Side-chain swaps in a nanobody against a bacterial TfoX domain

The chemical problem at this site was to cover hydrophobic side chains while also satisfying the charged groups and exposed backbone right beside them. The target was a bacterial TfoX N-terminal domain-containing protein, and the binder was a 122-residue nanobody. All structures and binding outcomes here were computed, and none was checked by experiment.

Target sequence: MRRPSAARGTLKSMRVTDGFRAFVLEQLSRVKAVRARAMFGGVGLYAGDLFFGIVAADTLYLKVDDSNRARYEAAGMKPFKPYAERAMTMSYYQVPAHVIEDADELAAWARASVRAAERARTQGPVRRRR

Starting nanobody: DVQLVESGGGSVQAGGSLRLSCAASGRISSFYQMAWFRQAPGKEREFVVAIDVESGETSYADSVKGRFTISVDNAKDTVYLQMNSLKPEDTAVYYCAAVRDDPRTGKPKYYWGLGTQVTVSS

Predicted complex (target, then binder):
């Protein structure tokens, strides 16, 4: 059997290797209750029930709002675009290499993303009425 | 195990509309995401749209944005794709898909329908 089933369920360009997934989870071990779940386009990261990050094409992206966007932009990081062109709802940015490689710094950035996800969930219904 | 069955495909003139349905044999609230993909003859299967089942957050391919809309009816365990302003390049087999962890193994499991043909003639 040569045809990998995983390739059929996920776009090849978005594949996440087992090694990278394990590395990301290890680097996030200082963040409480982090879990990974499969999704189309990659792997979703949760802190408890809060979706705060994405791994796609062996790249880590974290949730961004107005409170933490500036540091991503200052590092030249781009929003997550899983399918060729942008989606208007893209609120995840690539994490710089120096951050992902430093578990203490990554934990600080990740906790900010968890807070951003918490704010979005708390205000989601009100914002939807707009 | 859960099965996904698409319906609503057919032939339509350019500029027309179609609504695809995807009925799940189980609770769609158990999935993390549901999505539509399409495959034109001789081409690789391509992403069209996905929806996070819990949050309702959506992501569309640029080629369909503003023309296609995904929606979920949790009560009927059905996902819809409303396709407006159809173009000949939208001609493809459309597949409904879903993902969750397999409750028996804890490993990710992807579910695919058999597809429904959409043909847009100019």
């Amino acid at each position: 059997m040569r045809r990998p089933s995983a390739a059929r369920g996920t776009l090849k360009s978005m594949r996440v290797t087992d090694g990278f997934r394990a590395f990301v989870l290890e680097q996030l071990s200082r963040v409480k209750a982090v879990r990974a779940r499969a999704m189309f386009g990659g792997v979703g990261l949760y802190a408890g029930d809060l979706f705060f990050g994405i791994v796609a094409a062996d790249t880590l992206y974290l949730k961004v709002d107005d409170s933490n966007r500036a540091r991503y932009e200052a590092a030249g990081m781009k929003p997550f675009k899983p399918y060729a062109e942008r989606a208007m709802t893209m609120s995840y940015y690539q994490v710089p290499a120096h951050v992902i490689e430093d578990a203490d710094e990554l934990a600080a950035w990740a906790r900010a993303s968890v807070r951003a996800a918490e704010r979005a969930r708390t205000q989601g219904p009100v914002r939807r009425r707009r | 195990d859960v099965q996904l069955v698409e319906s609503g495909g057919g032939s339509v003139q350019a500029g027309g509309s179609l609504r695809l349905s995807c009925a799940a044999s189980g609770r769609i609230s158990s999935f993390y995401q549901m999505a539509w993909f399409r495959q034109a003859p001789g081409k690789e299967r391509e992403f069209v749209v996905a929806i996070d089942v819990e949050s309702g957050e959506t992501s569309y391919a640029d080629s369909v944005k503003g023309r296609f809309t995904i929606s979920v009816d949790n009560a009927k365990d059905t996902v819809y794709l409303q396709m407006n302003s159809l173009k000949p390049e939208d001609t493809a087999v459309y597949y409904c898909a879903a993902v969750r962890d397999d409750p028996r193994t804890g490993k990710p499991k992807y579910y695919w329908g058999l597809g429904t043909q959409v043909t847009v003639s100019s």

Numbering runs sequentially along each chain and follows no antibody scheme. In the starting model, binder residues from CDR1, CDR3 and the framework gathered around the target's Phe40, on a loop following the strand that carries Arg37 and Ala38. Each trial made one swap in the best design so far, called the reference.

Trial 1. Asparagine went in place of Tyr32, a CDR1 residue that rested against the target's Arg37. Modelled in complex, the variant seemed a stronger binder, and it became the reference. Asn32 kept that contact and added a hydrogen bond to the backbone of the target's Ala38. The binder's Asp101 also bonded to that backbone and its Asp52 paired with Arg37, although its Tyr110 lost a hydrogen bond and its Trp112 lost contact with the target's Phe40. The small, neutral amide probably let polar groups settle against the strand.

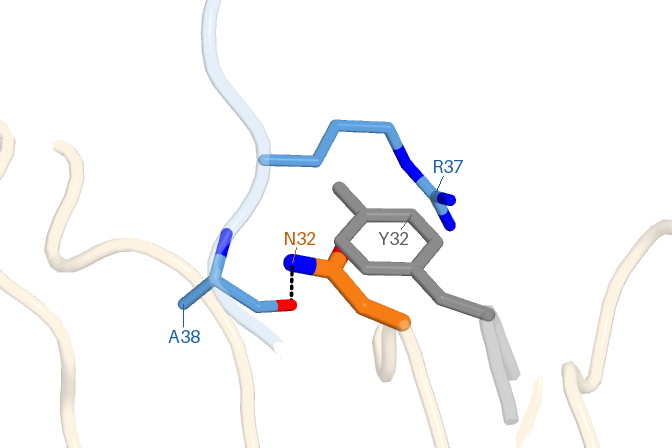
Asparagine in place of Tyr32 beside the target's Arg37 and Ala38, with the old side chain gray, the new one orange and target residues blue. In every panel, a dashed line is a polar contact in that particular model; the description keeps to bonds found in a majority of the models.

Trial 2. Glutamate went in place of Asp101 in CDR3. The aspartate formed a salt bridge with the target's Arg21, lay against Arg37 and Ala38, and hydrogen-bonded to the Ala38 backbone. Predicted binding went down. Glu101 retained only the backbone bond, the pose shifted, and the binder's Asp52 lost its salt bridge. With the charge unchanged, the extra methylene was the likely problem.

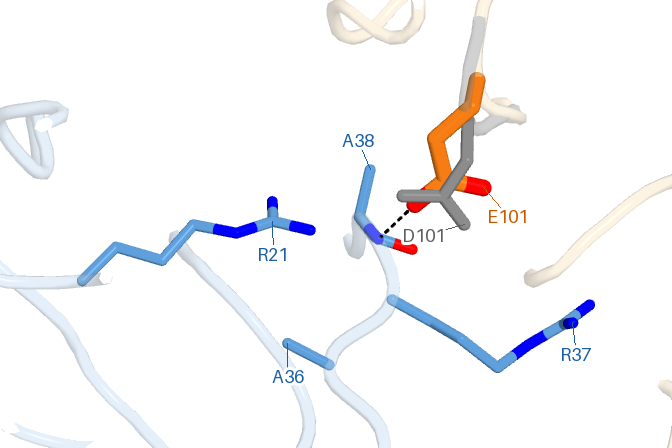
Glutamate in place of Asp101, with the target's Arg21, Ala36, Arg37 and Ala38.

Trial 3. Arginine went in place of Asn32, which touched the target's Arg37 and bonded to the Ala38 backbone. Compared with the reference, this was predicted to reduce affinity. Arg32 reached the target's Tyr46 with a hydrogen bond, but gave up the backbone bond and brought a positive charge close to Arg37, which lost its pairing with the binder's Asp52. Repulsion and excess length plausibly both contributed.

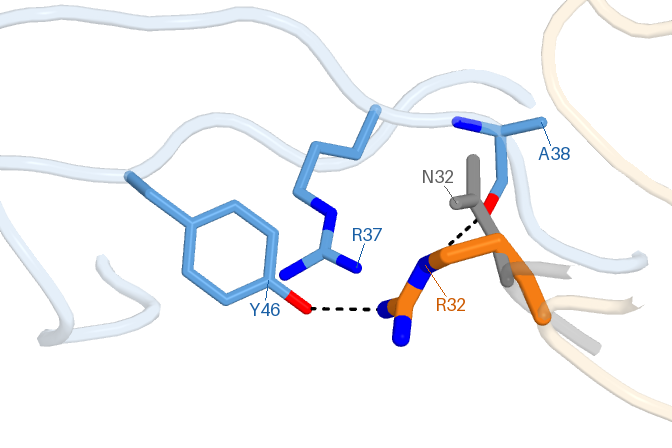
Arginine in place of Asn32, with the target's Arg37, Ala38 and Tyr46.

Trial 4. Valine went in place of Asp101, the CDR3 acid linking the target's Arg21 and the Ala38 backbone. After this swap, the binder was expected to bind far more loosely. No reliable complex emerged, so there were no new contacts to read. Valine's side chain can form neither a salt bridge nor a hydrogen bond, which probably left polar partners unsatisfied.

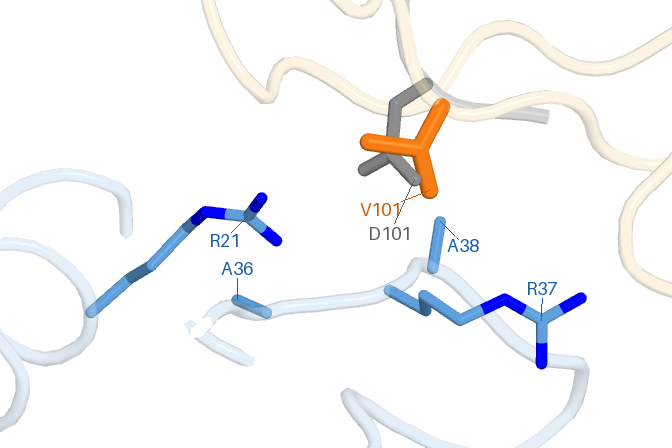
Valine in place of Asp101, laid onto the reference pose near the target's Arg21, Arg37 and Ala38.

Trial 5. Serine went in place of Val99, a CDR3 residue nestled against the target's Ala38, Met39 and Phe40. Of the two designs, the reference was the better predicted binder by a wide margin. The variant could not be placed with confidence. A small hydroxyl-bearing side chain presumably filled this hydrophobic spot poorly and was costly to take out of water.

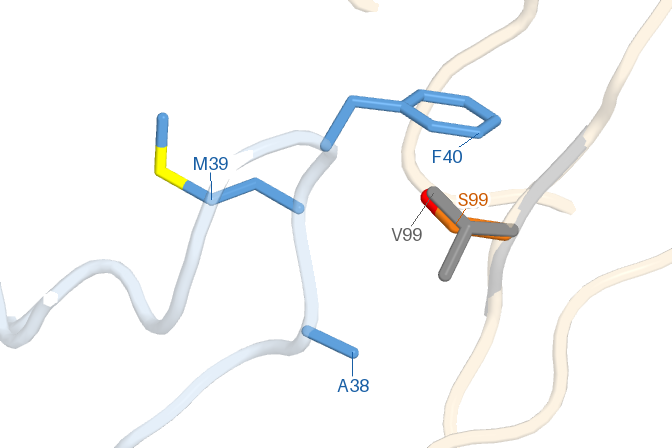
Serine in place of Val99, with the target's Ala38, Met39 and Phe40.

Trial 6. Arginine went in place of Asp101, whose partners on the target were Arg21, Arg37 and Ala38. In the model, this variant seemed a much weaker binder and had no dependable pose. A long, positive side chain near the target's arginines probably suited neither the space nor the local charge.

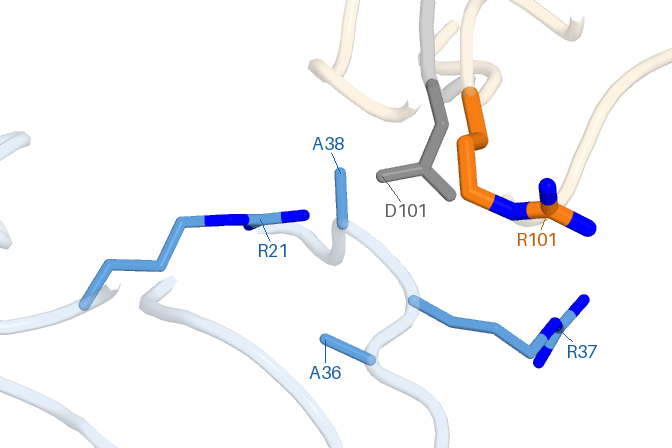
Arginine in place of Asp101, laid onto the reference pose near the target's Arg21, Arg37 and Ala38.

Trial 7. Methionine went in place of Ala97, at the base of CDR3, where the methyl group touched the target's Phe40. Predicted binding fell sharply, and the arrangement of the complex became uncertain. Methionine is chemically compatible with an aromatic ring, so size was the likelier problem: it may have taken up the room Phe40 needed.

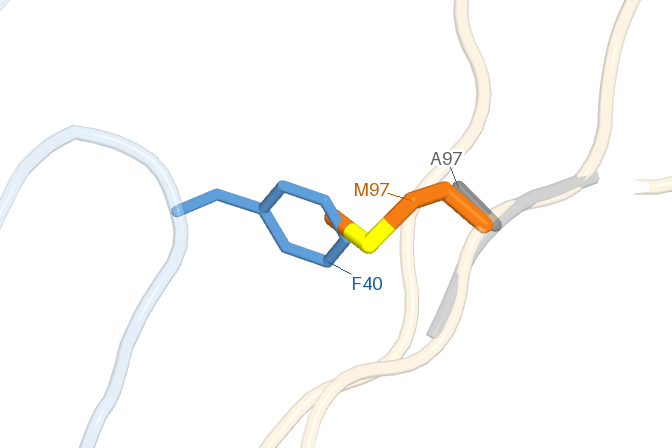
Methionine in place of Ala97, laid onto the reference pose beside the target's Phe40.

Trial 8. Phenylalanine went in place of Val99, which sat against the target's Ala38, Met39 and Phe40. Relative to the reference, the swap was predicted to reduce affinity greatly. No trustworthy pose was found. The ring kept the position hydrophobic but was probably too bulky for it.

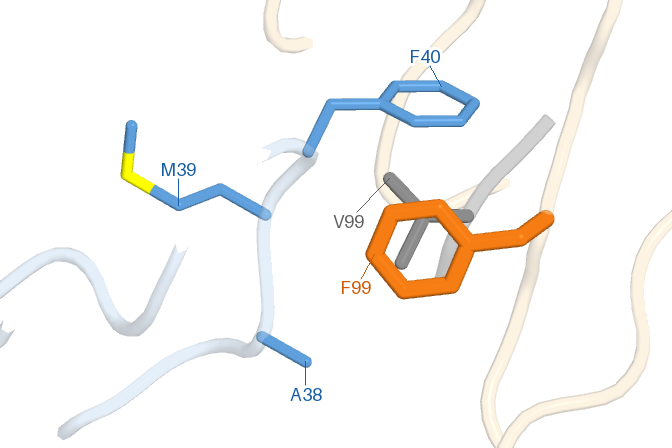
Phenylalanine in place of Val99, with the target's Ala38, Met39 and Phe40.

Trial 9. Glycine went in place of Tyr110, a CDR3 aromatic leaning on the target's Phe40. Afterwards, the modelled binder likely bound more loosely. Gly110 made no lasting contact and the pose moved. The target's Arg37 traded the binder's Asp52 for Glu54 and gained a hydrogen bond from Asn32, while Asp52 bonded to the target's Tyr46. These polar gains apparently could not replace the aromatic cover over Phe40, and glycine may also have loosened the loop.

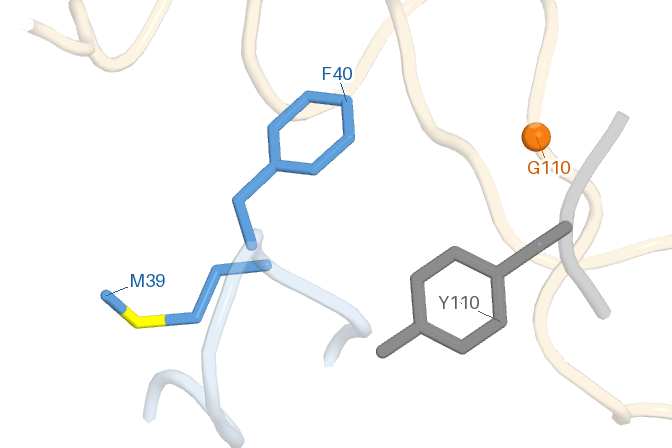
Glycine in place of Tyr110, with the target's Met39 and Phe40.

Trial 10. Alanine went in place of Val99, the side chain spanning the target's Ala38, Met39 and Phe40. Between the two, the prediction favored the reference. Ala99 still touched Met39 and Phe40 but no longer reached Ala38, and the polar contacts rearranged as in trial 9. The penalty was milder than with serine, suggesting that a nonpolar side chain that was too small did less harm than a polar one.

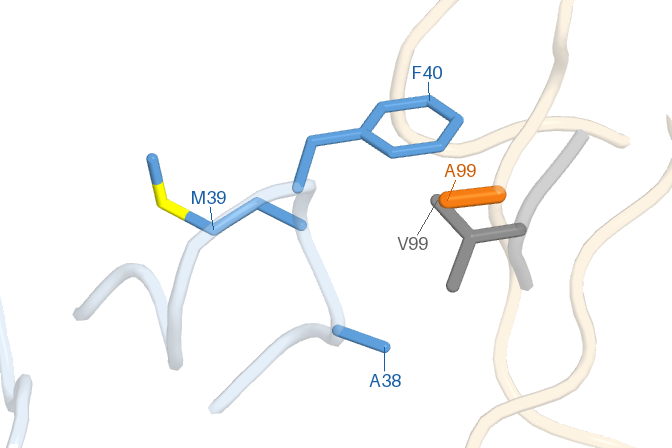
Alanine in place of Val99, with the target's Ala38, Met39 and Phe40.

Trial 11. Methionine went in place of Val99, again facing the target's Ala38, Met39 and Phe40. The modelled variant looked like a far weaker binder, with no credible placement on the target. Methionine's flexibility apparently did not make up for its length. Together, the swaps here pointed to a snug hydrophobic space of about valine's size.

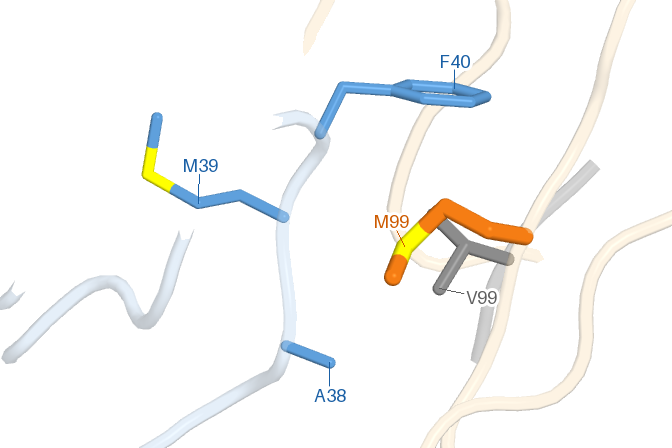
Methionine in place of Val99, with the target's Ala38, Met39 and Phe40.

Trial 12. Phenylalanine went in place of Asn32, which lay against the target's Arg37 and bonded to the Ala38 backbone. Computed binding dropped. Phe32 touched both residues but could not make the hydrogen bond. The pose shifted, the binder's Asp101 lost its hold on Ala38, and its Asp52 moved to the target's Tyr46 as Glu54 took over Arg37. Like the original tyrosine, the ring seemed to hinder polar contacts with the strand.

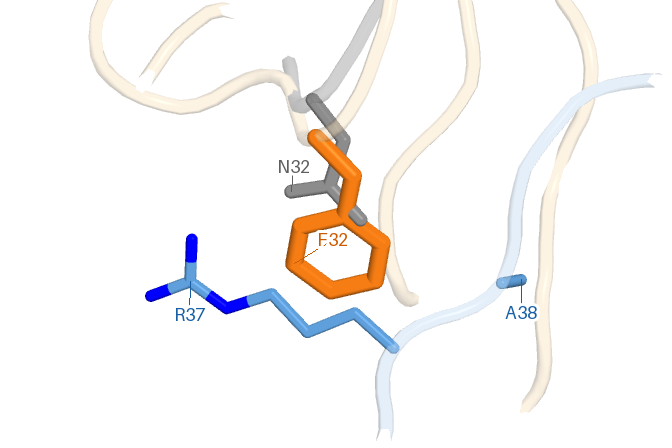
Phenylalanine in place of Asn32, with the target's Arg37 and Ala38.

Trial 13. Valine went in place of Asn32, the CDR1 amide next to the target's Arg37 and Ala38. Against the reference, this was predicted to cut affinity severely, and no convincing complex formed. Valine is small but cannot hydrogen-bond through its side chain, so compactness alone appeared insufficient. The contacts did not explain why it fared worse than phenylalanine.

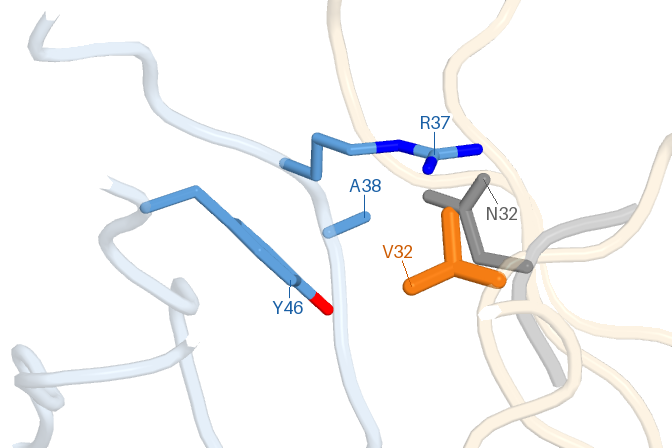
Valine in place of Asn32, with the target's Arg37, Ala38 and Tyr46.

Trial 14. Glutamate went in place of Gly106, a CDR3 residue whose backbone hydrogen-bonded to the target's Arg21. After the swap, the binder was expected to bind about as before, and the reference was kept. Glu106 only grazed Arg21, and the binder's Asp62 lost contact with the target's Ala87. The position seemed peripheral, and the added acid formed no salt bridge.

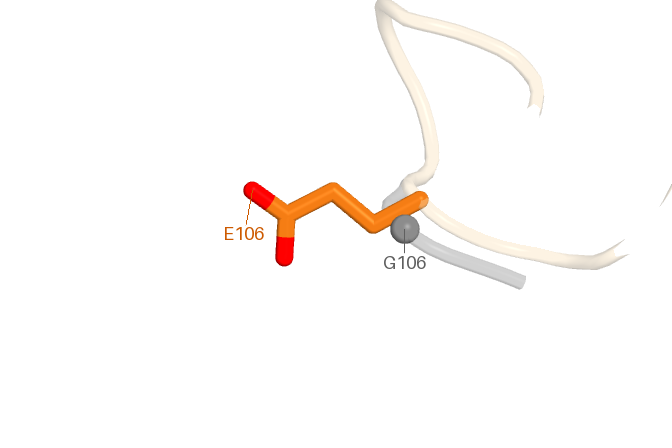
Glutamate in place of Gly106, with no target residue close enough to be drawn.

Trial 15. Isoleucine went in place of Glu54, a CDR2 residue that only brushed the target's Arg37. Of the two, the variant was the better predicted binder, and it became the reference, carrying Asn32 along. In a shifted pose, Ile54 lay against the target's Arg37, Tyr46 and Asp49. The binder's Asp52 left its salt bridge with Arg37, hydrogen-bonded to Tyr46, and touched both that ring and the target's Phe51. Nonpolar packing probably outweighed the lost ion pair, and removing an acid near the target's Asp49 may have helped.

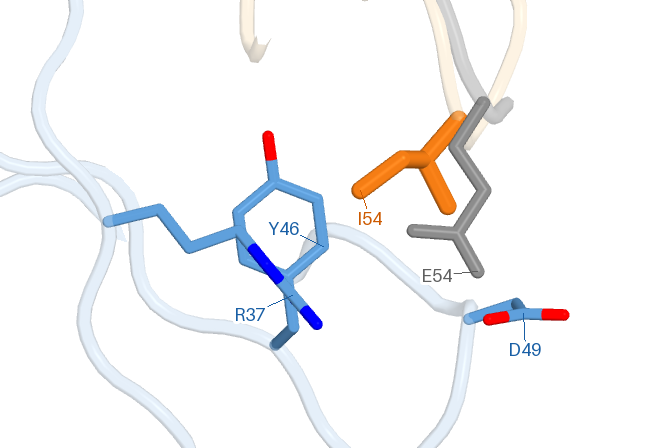
Isoleucine in place of Glu54, with the old binder laid onto the new pose beside the target's Arg37, Tyr46 and Asp49.

Trial 16. Serine went in place of Asp52 in CDR2, which now touched the target's Tyr46 and Phe51 and hydrogen-bonded to Tyr46. In the modelled complex, the variant appeared to bind more strongly, and it became the reference. Ser52 preserved the hydrogen bond, the binder's Glu57 came against Phe51, and its Asp62 made a backbone-to-backbone bond with the target's Ala87. Serine likely did the same polar job without holding an unpaired charge against aromatic rings.

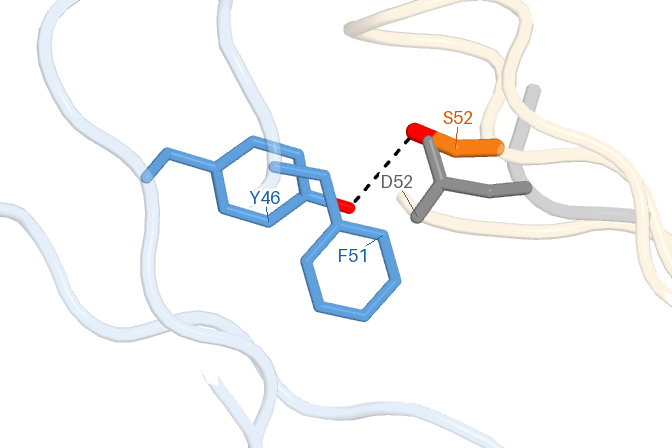
Serine in place of Asp52, with the target's Tyr46 and Phe51.

Trial 17. Aspartate went in place of Asn32, still touching the target's Arg37 and bonded to the Ala38 backbone. Predicted binding declined. Asp32 kept both contacts and added a salt bridge to Arg37. Elsewhere, the binder's Asp101 paired with the target's Arg21 and its Trp112 touched the target's Arg3, but the Asp101 backbone bond to Ala38 and the binder's Pro108 contact with Ala38 disappeared. Neighboring acids at 32 and 101 may have repelled each other, loosening CDR3 from the strand.

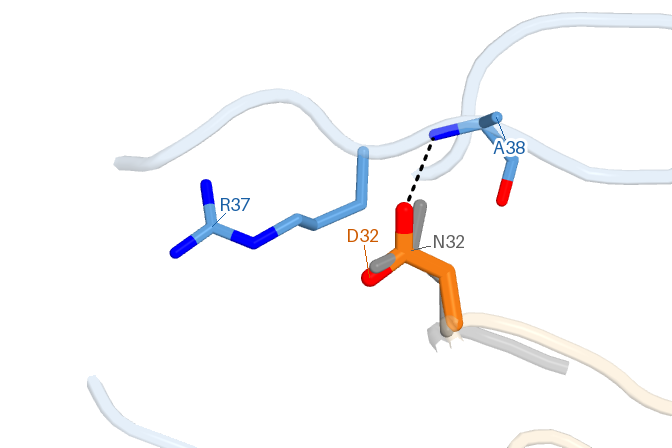
Aspartate in place of Asn32, with the target's Arg37 and Ala38.

The best design overall came from trial 16 and combined Asn32, Ile54 and Ser52. It was predicted to bind far better than the starting nanobody, with a confidently modelled interface.

Final nanobody: DVQLVESGGGSVQAGGSLRLSCAASGRISSFNQMAWFRQAPGKEREFVVAISVISGETSYADSVKGRFTISVDNAKDTVYLQMNSLKPEDTAVYYCAAVRDDPRTGKPKYYWGLGTQVTVSS

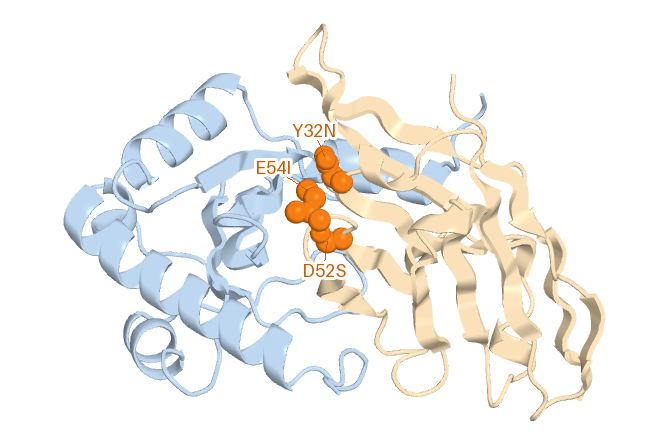
The whole final complex, with the target pale blue, the binder pale orange and the side chains that differ from the start as orange spheres.

The predictions favored a close-fitting pocket for the target's Phe40, lined by the binder's Gln33, Ala35, Phe37, Ala97, Val99, Tyr110 and Trp112. The tested positions there did best with a small residue at 97, a compact hydrophobic valine at 99 and an aromatic ring at 110. Along the target's Arg37 and Ala38, they favored short hydrogen-bonding side chains: neutral asparagine at binder position 32 and aspartate at 101. Around the target's Tyr46, they favored a small hydroxyl at binder position 52 and a branched hydrophobe at 54. The final model also paired the binder's Glu57 and Lys107 with the target's Lys63 and Asp18, respectively, though neither position was varied.

The changes to avoid, by these predictions, were crowding or hollowing out the Phe40 pocket, putting positive charge near the target's arginines, and sacrificing hydrogen bonds to the Ala38 backbone, even in exchange for a salt bridge.